Scientist: What surface does this minibinder cover on its target, a CheW-like domain-containing protein from Bacillota?

Target: MQYIGFDIQDTHYGIASDNIIEILQDGVITPLPCAPQGVCGMTHYQGRSYPVLDLYDILEVPVDTSLSCMIMVETKQHYYFVNVHTIPYLFEDGEAMEVPKALADSDIAIKQIFKWHDRMQLIISTEKLFAFLLERFRHTAYPW

Starting binder: MDEILDKLIAIFTELLEKSEDPEIIAEQKGKFRRILVGYFLDEVTEQEIRDLYNEIKSIVDPIN

Colleague: Its two helices cover a largely hydrophobic patch of loops, strands and helix, with some polar side chains. All structures and binding changes here are computed predictions, not observations. I call binder residues by position, and target residues by letter and number, like F137.

Scientist: Is L to W at position 36, with Y to D at 39, likely to hurt?

Colleague: The leucine touches L32 and F137; the tyrosine hydrogen-bonds to R48 and S49. Yes, predicted binding weakens. No reliable pose emerges, so crowding and lost aromatic packing are only guesses.

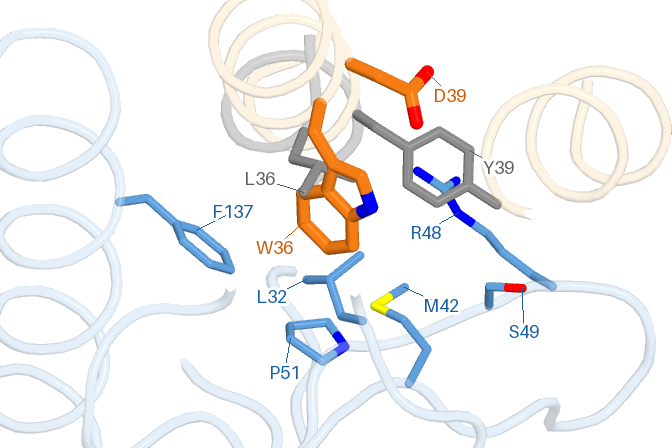
L to W at 36 and Y to D at 39 (old gray, new orange), near target L32, R48, S49 and F137 (blue). Each close-up shows one of several predicted models, with close polar atoms joined by dashes; only those that persist from model to model count as bonds in the text.

Scientist: Which way does affinity move with D to R at position 6 and R to Y at 33?

Colleague: The aspartate grazes S49; the arginine bonds to C34's backbone and T140, and touches F137. Sharply upward, in the prediction. The tyrosine bonds to the P33 and A35 backbones and nestles among C34, P36, F137, T140 and A141. Position 6 makes no steady contact, so the ring bridging loop and helix probably matters more, though neither swap is isolated. This mutant becomes the template, the design that further swaps build on.

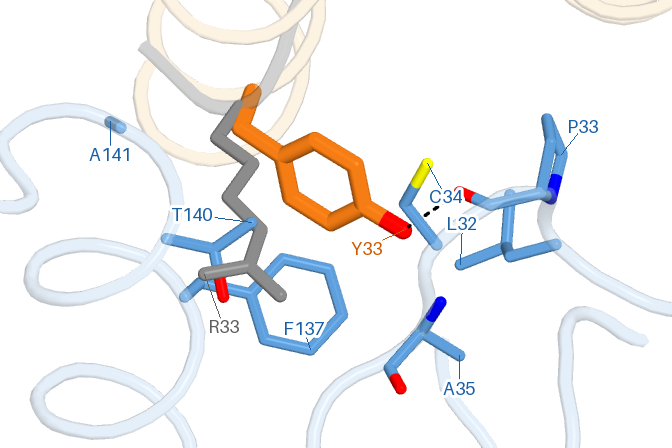
R to Y at 33, near target P33, A35 and F137.

Scientist: Gain, loss or no change from L to H at position 5 and Y to I at 33?

Colleague: The leucine brushes M42 and S49; the tyrosine forms that bridge. A large predicted loss. Histidine only grazes M42, while isoleucine keeps just F137 and A141, probably missing the tyrosine's reach and hydrogen bonds.

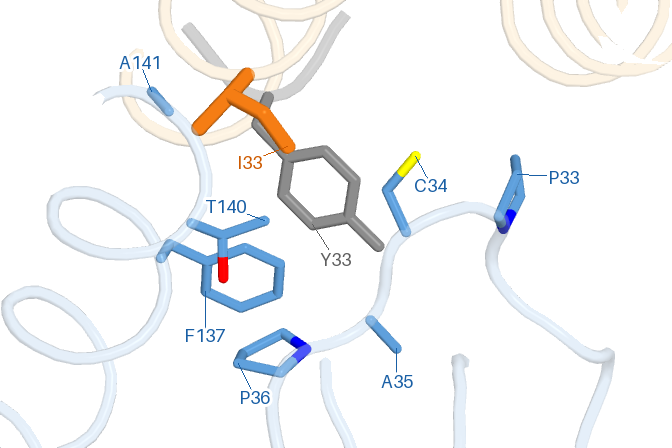
Y to I at 33, near target F137 and A141.

Scientist: Suppose we introduce Y to S at position 33 and F to V at 40. What happens?

Colleague: The tyrosine holds the P33 loop; the phenylalanine contacts M42, P51, L133 and F137. Modelled binding weakens greatly. Serine reaches only T140 and A141, valine P51 and F130, suggesting underfilled sites.

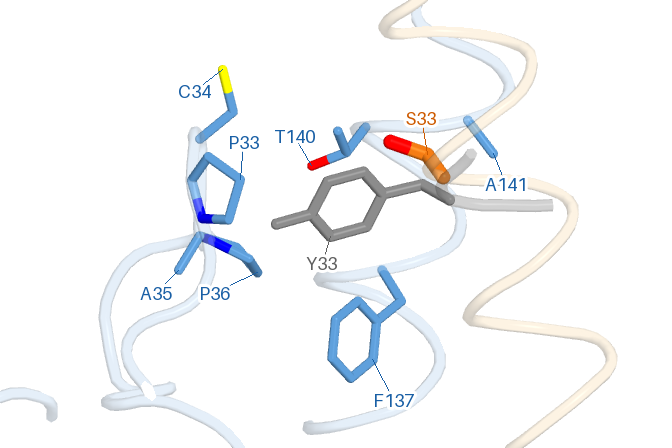
Y to S at 33, near target T140 and A141.

Scientist: How would you describe the impact of Y to L at position 39 and L to A at 41?

Colleague: The tyrosine lies against R48 and S49, the leucine against F130 and L134. Negative, as predicted. Neither replacement holds a steady contact, presumably for lack of reach.

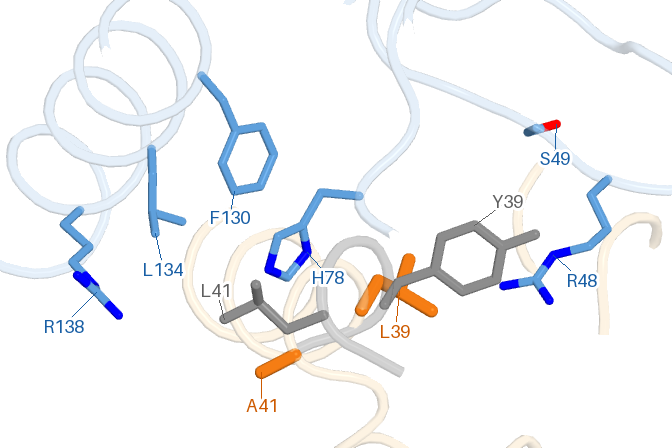
Y to L at 39 and L to A at 41, near target R48, S49, F130 and L134.

Scientist: Does K to L at position 29, with Y to S at 39, raise, lower or preserve binding?

Colleague: The lysine touches C34 and T140, the tyrosine R48 and S49. It lowers predicted binding. Leucine keeps both contacts, but serine retains only its backbone bond to R48. That may explain it, along with a looser hold on the loop at positions 16 and 33.

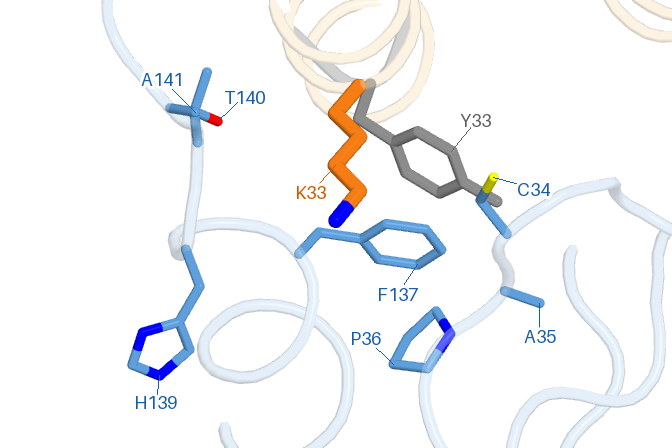
Y to K at 33, near target C34, F137 and T140.

Scientist: I have taken that mutant out of turn; Y to K at position 33, with F to I at 40, precedes it on the same template. Is that pair likely to hurt?

Colleague: Both rings touch F137, the tyrosine also holding the P33 loop. Yes, predicted binding falls steeply. Isoleucine contacts P51, F130 and F137, but lysine merely skims its site, suggesting a flexible chain cannot replace the bridging ring. Neither this mutant nor the one with leucine at 29 is kept.

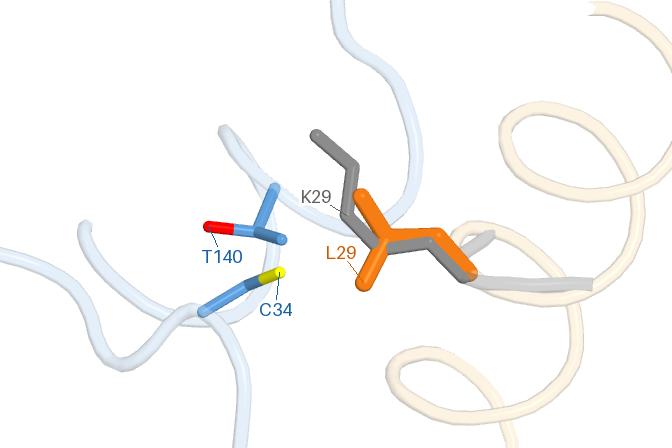
K to L at 29, near target C34 and T140.

Scientist: Which way does affinity move with D to E at position 2 and G to I at 30?

Colleague: The aspartate bonds to H44 and S49; the glycine grazes T140 and A141. Predicted affinity stays about level. Glutamate keeps one S49 bond, and isoleucine reaches P143 and W144, perhaps offsetting the lost bonds. The template stays.

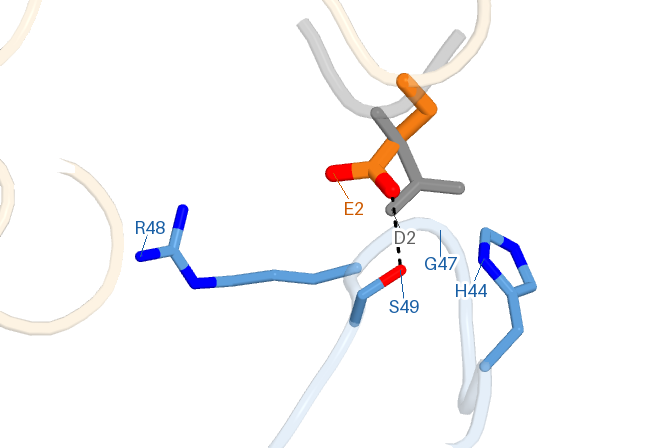
D to E at 2, near target H44 and S49.

Scientist: Gain, loss or no change from L to V at position 16 and F to Y at 40?

Colleague: The leucine touches P33 and C34; the phenylalanine M42, P51, L133 and F137. A predicted gain, making this the template. Valine keeps both contacts. Tyrosine lies among P51, Y79, F130, L133 and L134 and bonds to Y79's backbone, while its own backbone bonds to R48. Adding polar anchors to ring packing plausibly helps, though the swaps come together.

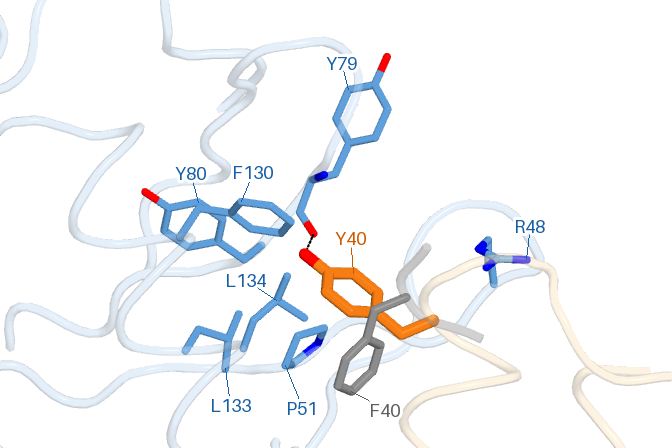
F to Y at 40, near target R48, P51 and Y79.

Scientist: Suppose we introduce L to R at position 36 and Y to A at 40?

Colleague: The leucine touches L32, M42 and F137; the tyrosine fills the site beside P51. Binding is expected to weaken greatly. There is no dependable pose, but charge in a greasy patch and a missing ring could both cost.

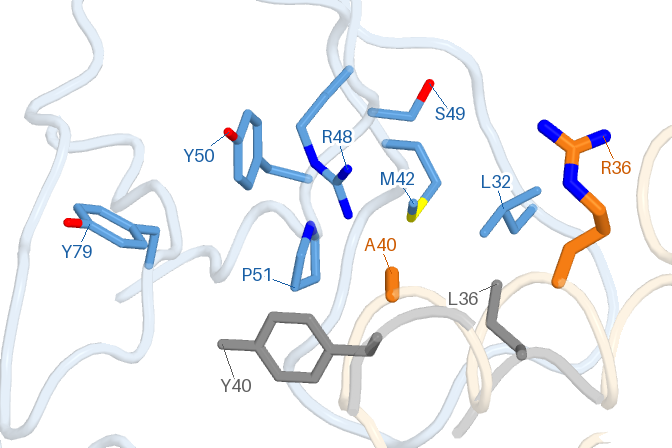
L to R at 36 and Y to A at 40, near target L32, M42 and P51.

Scientist: What is the impact of L to E at position 5 and Y to N at 40?

Colleague: The leucine brushes S49; the tyrosine bonds to R48 and Y79. Negligible, by prediction, so the template stays. Asparagine keeps only P51 and F130, but glutamate bonds to S49's backbone, possibly compensating.

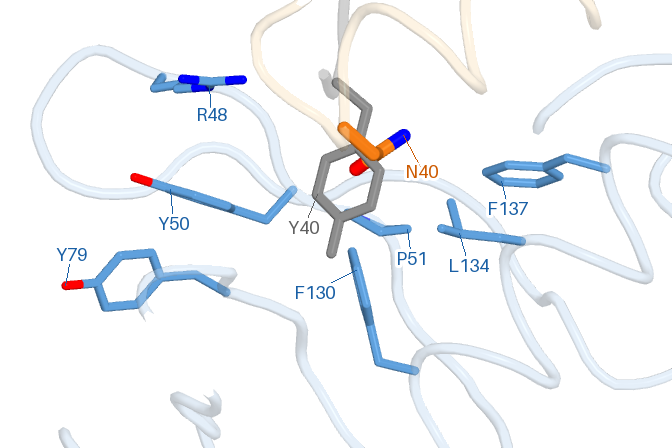
Y to N at 40, near target P51 and F130.

Scientist: Does Y to Q at position 33, with Y to W at 40, raise, lower or preserve binding?

Colleague: These tyrosines anchor to the P33 loop and Y79, respectively. It lowers predicted binding greatly. Glutamine touches F137 and T140; tryptophan M42, P51 and F137. Both positions lose their hydrogen bonds, a likely contributor.

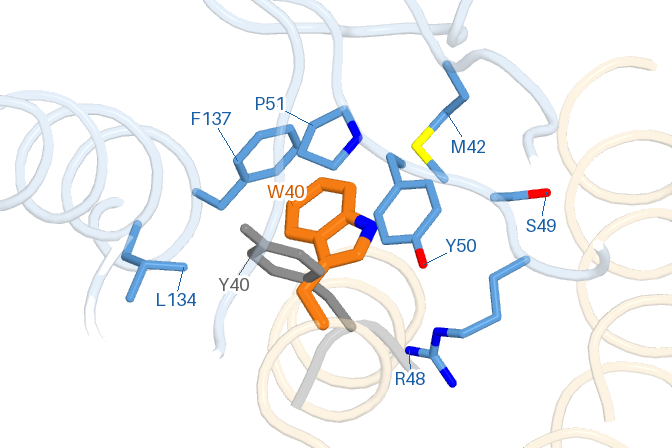
Y to W at 40, near target M42, P51 and F137.

Scientist: Is L to I at position 36, with Y to L at 40, likely to hurt?

Colleague: The leucine meets L32, M42 and F137; the tyrosine P51, Y79 and their neighbours. No, predicted binding is about unchanged, and the template stays. Isoleucine keeps F137; the new leucine touches P51 and F137. These sparser contacts don't explain the tolerance.

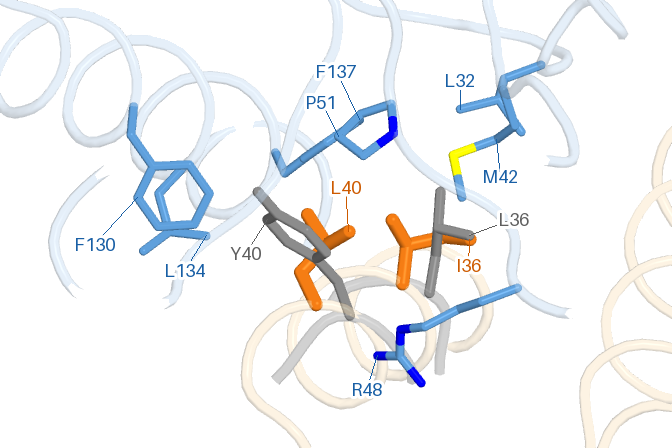
L to I at 36 and Y to L at 40, near target P51 and F137.

Scientist: Where does affinity go with R to Y at position 6 and F to I at 12?

Colleague: In this template the arginine bonds to H44; the phenylalanine touches P33. Downward, as modelled. Tyrosine touches T30 and bonds to S49, and isoleucine keeps P33. Losing the H44 bond and some packing at positions 29 and 33 may be responsible.

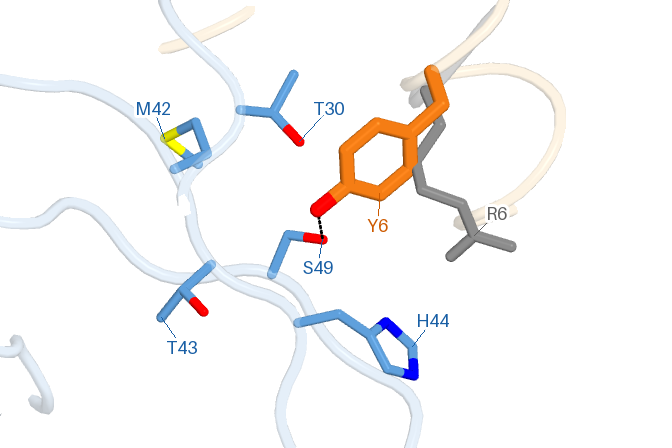
R to Y at 6, near target T30, H44 and S49.

Scientist: Gain, loss or no change from Y to H at position 33 and R to E at 34?

Colleague: The tyrosine bridges loop and helix; the arginine bonds to A141's backbone and touches Y142. A large computed loss. Histidine manages a C34 backbone bond and F137 contact, and glutamate nothing steady, apparently releasing the target helix's end.

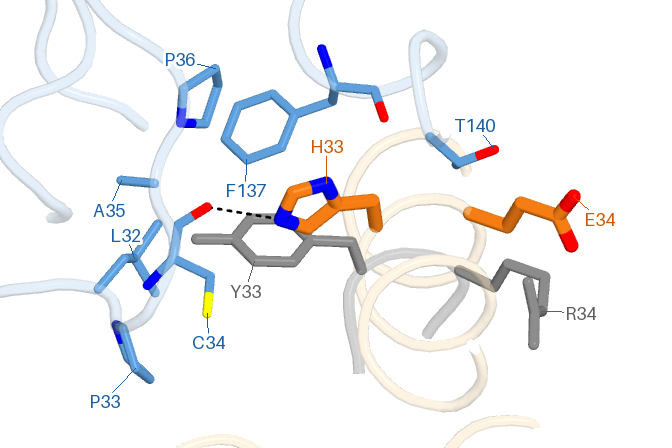
Y to H at 33 and R to E at 34, near target C34 and F137.

Scientist: Suppose we introduce F to Y at position 32 and D to Y at 42?

Colleague: The phenylalanine rests on L32; the aspartate forms a salt bridge with R48. Predicted binding weakens greatly. Position 32 shifts to P33, and 42 hydrogen-bonds to R48. Lost charge pairing and reduced packing at 36 could both contribute.

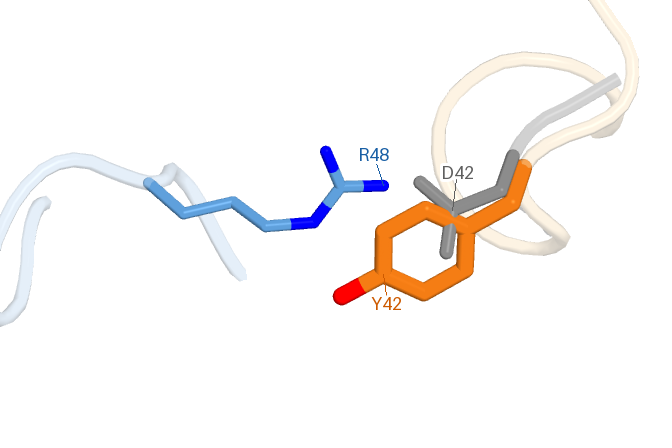
D to Y at 42, near target R48.

Scientist: How would you describe the impact of K to G at position 29 and L to F at 36?

Colleague: The lysine touches C34 and T140; the leucine L32, M42 and F137. Strongly negative, in the prediction. Phenylalanine keeps those partners, though perhaps fitting less well; glycine loses its contacts and may destabilize the binder's helix.

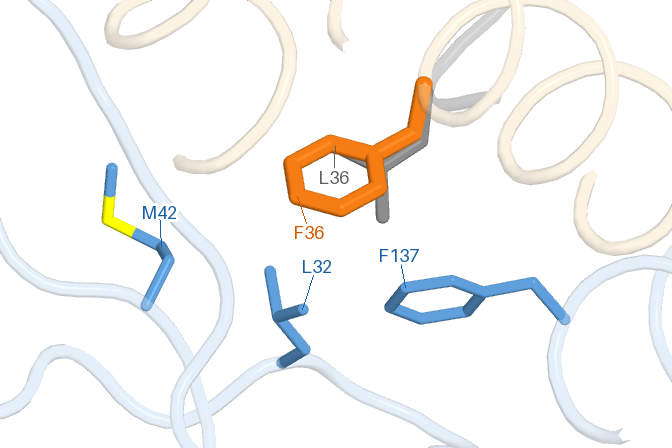
L to F at 36, near target L32, M42 and F137.

Scientist: Which design ranks best overall?

Colleague: The one carrying D to R at 6, L to V at 16, R to Y at 33 and F to Y at 40. Its interface is confidently modelled, and its predicted binding is far better than the start's.

Its sequence: MDEILRKLIAIFTELVEKSEDPEIIAEQKGKFYRILVGYYLDEVTEQEIRDLYNEIKSIVDPIN

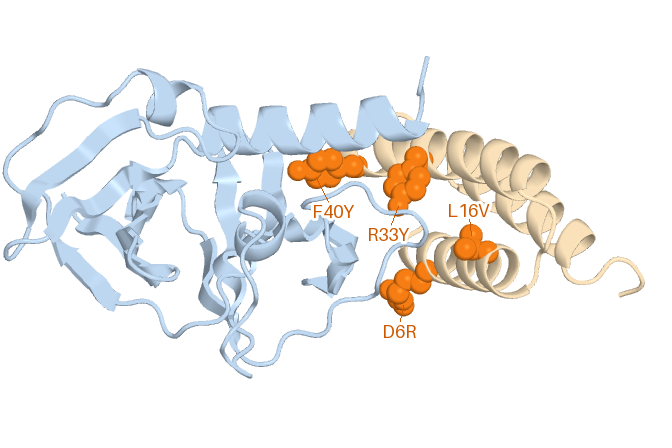
The final complex, target pale blue and binder pale orange, with changed side chains as orange spheres.

Scientist: What does this target want from a binder?

Colleague: The swaps come in pairs, so individual preferences are inferred. The predictions most clearly favor tyrosine at 33, joining the P33 loop to the F137 helix. They also favor a medium aliphatic residue at 36, tyrosine at 39 against R48 and S49, and aspartate at 42 paired with R48. Tyrosine at 40 features in the best design, though leucine and asparagine hold level in their pairings. Hydrophobic residues at 12, 16, 32 and 41 and hydrogen bonders at 2, 6 and 34 support the interface. The predictions argue against replacing the tyrosines at 33 or 39, bulk or charge at 36, glycine at 29, and removing the charge at 42.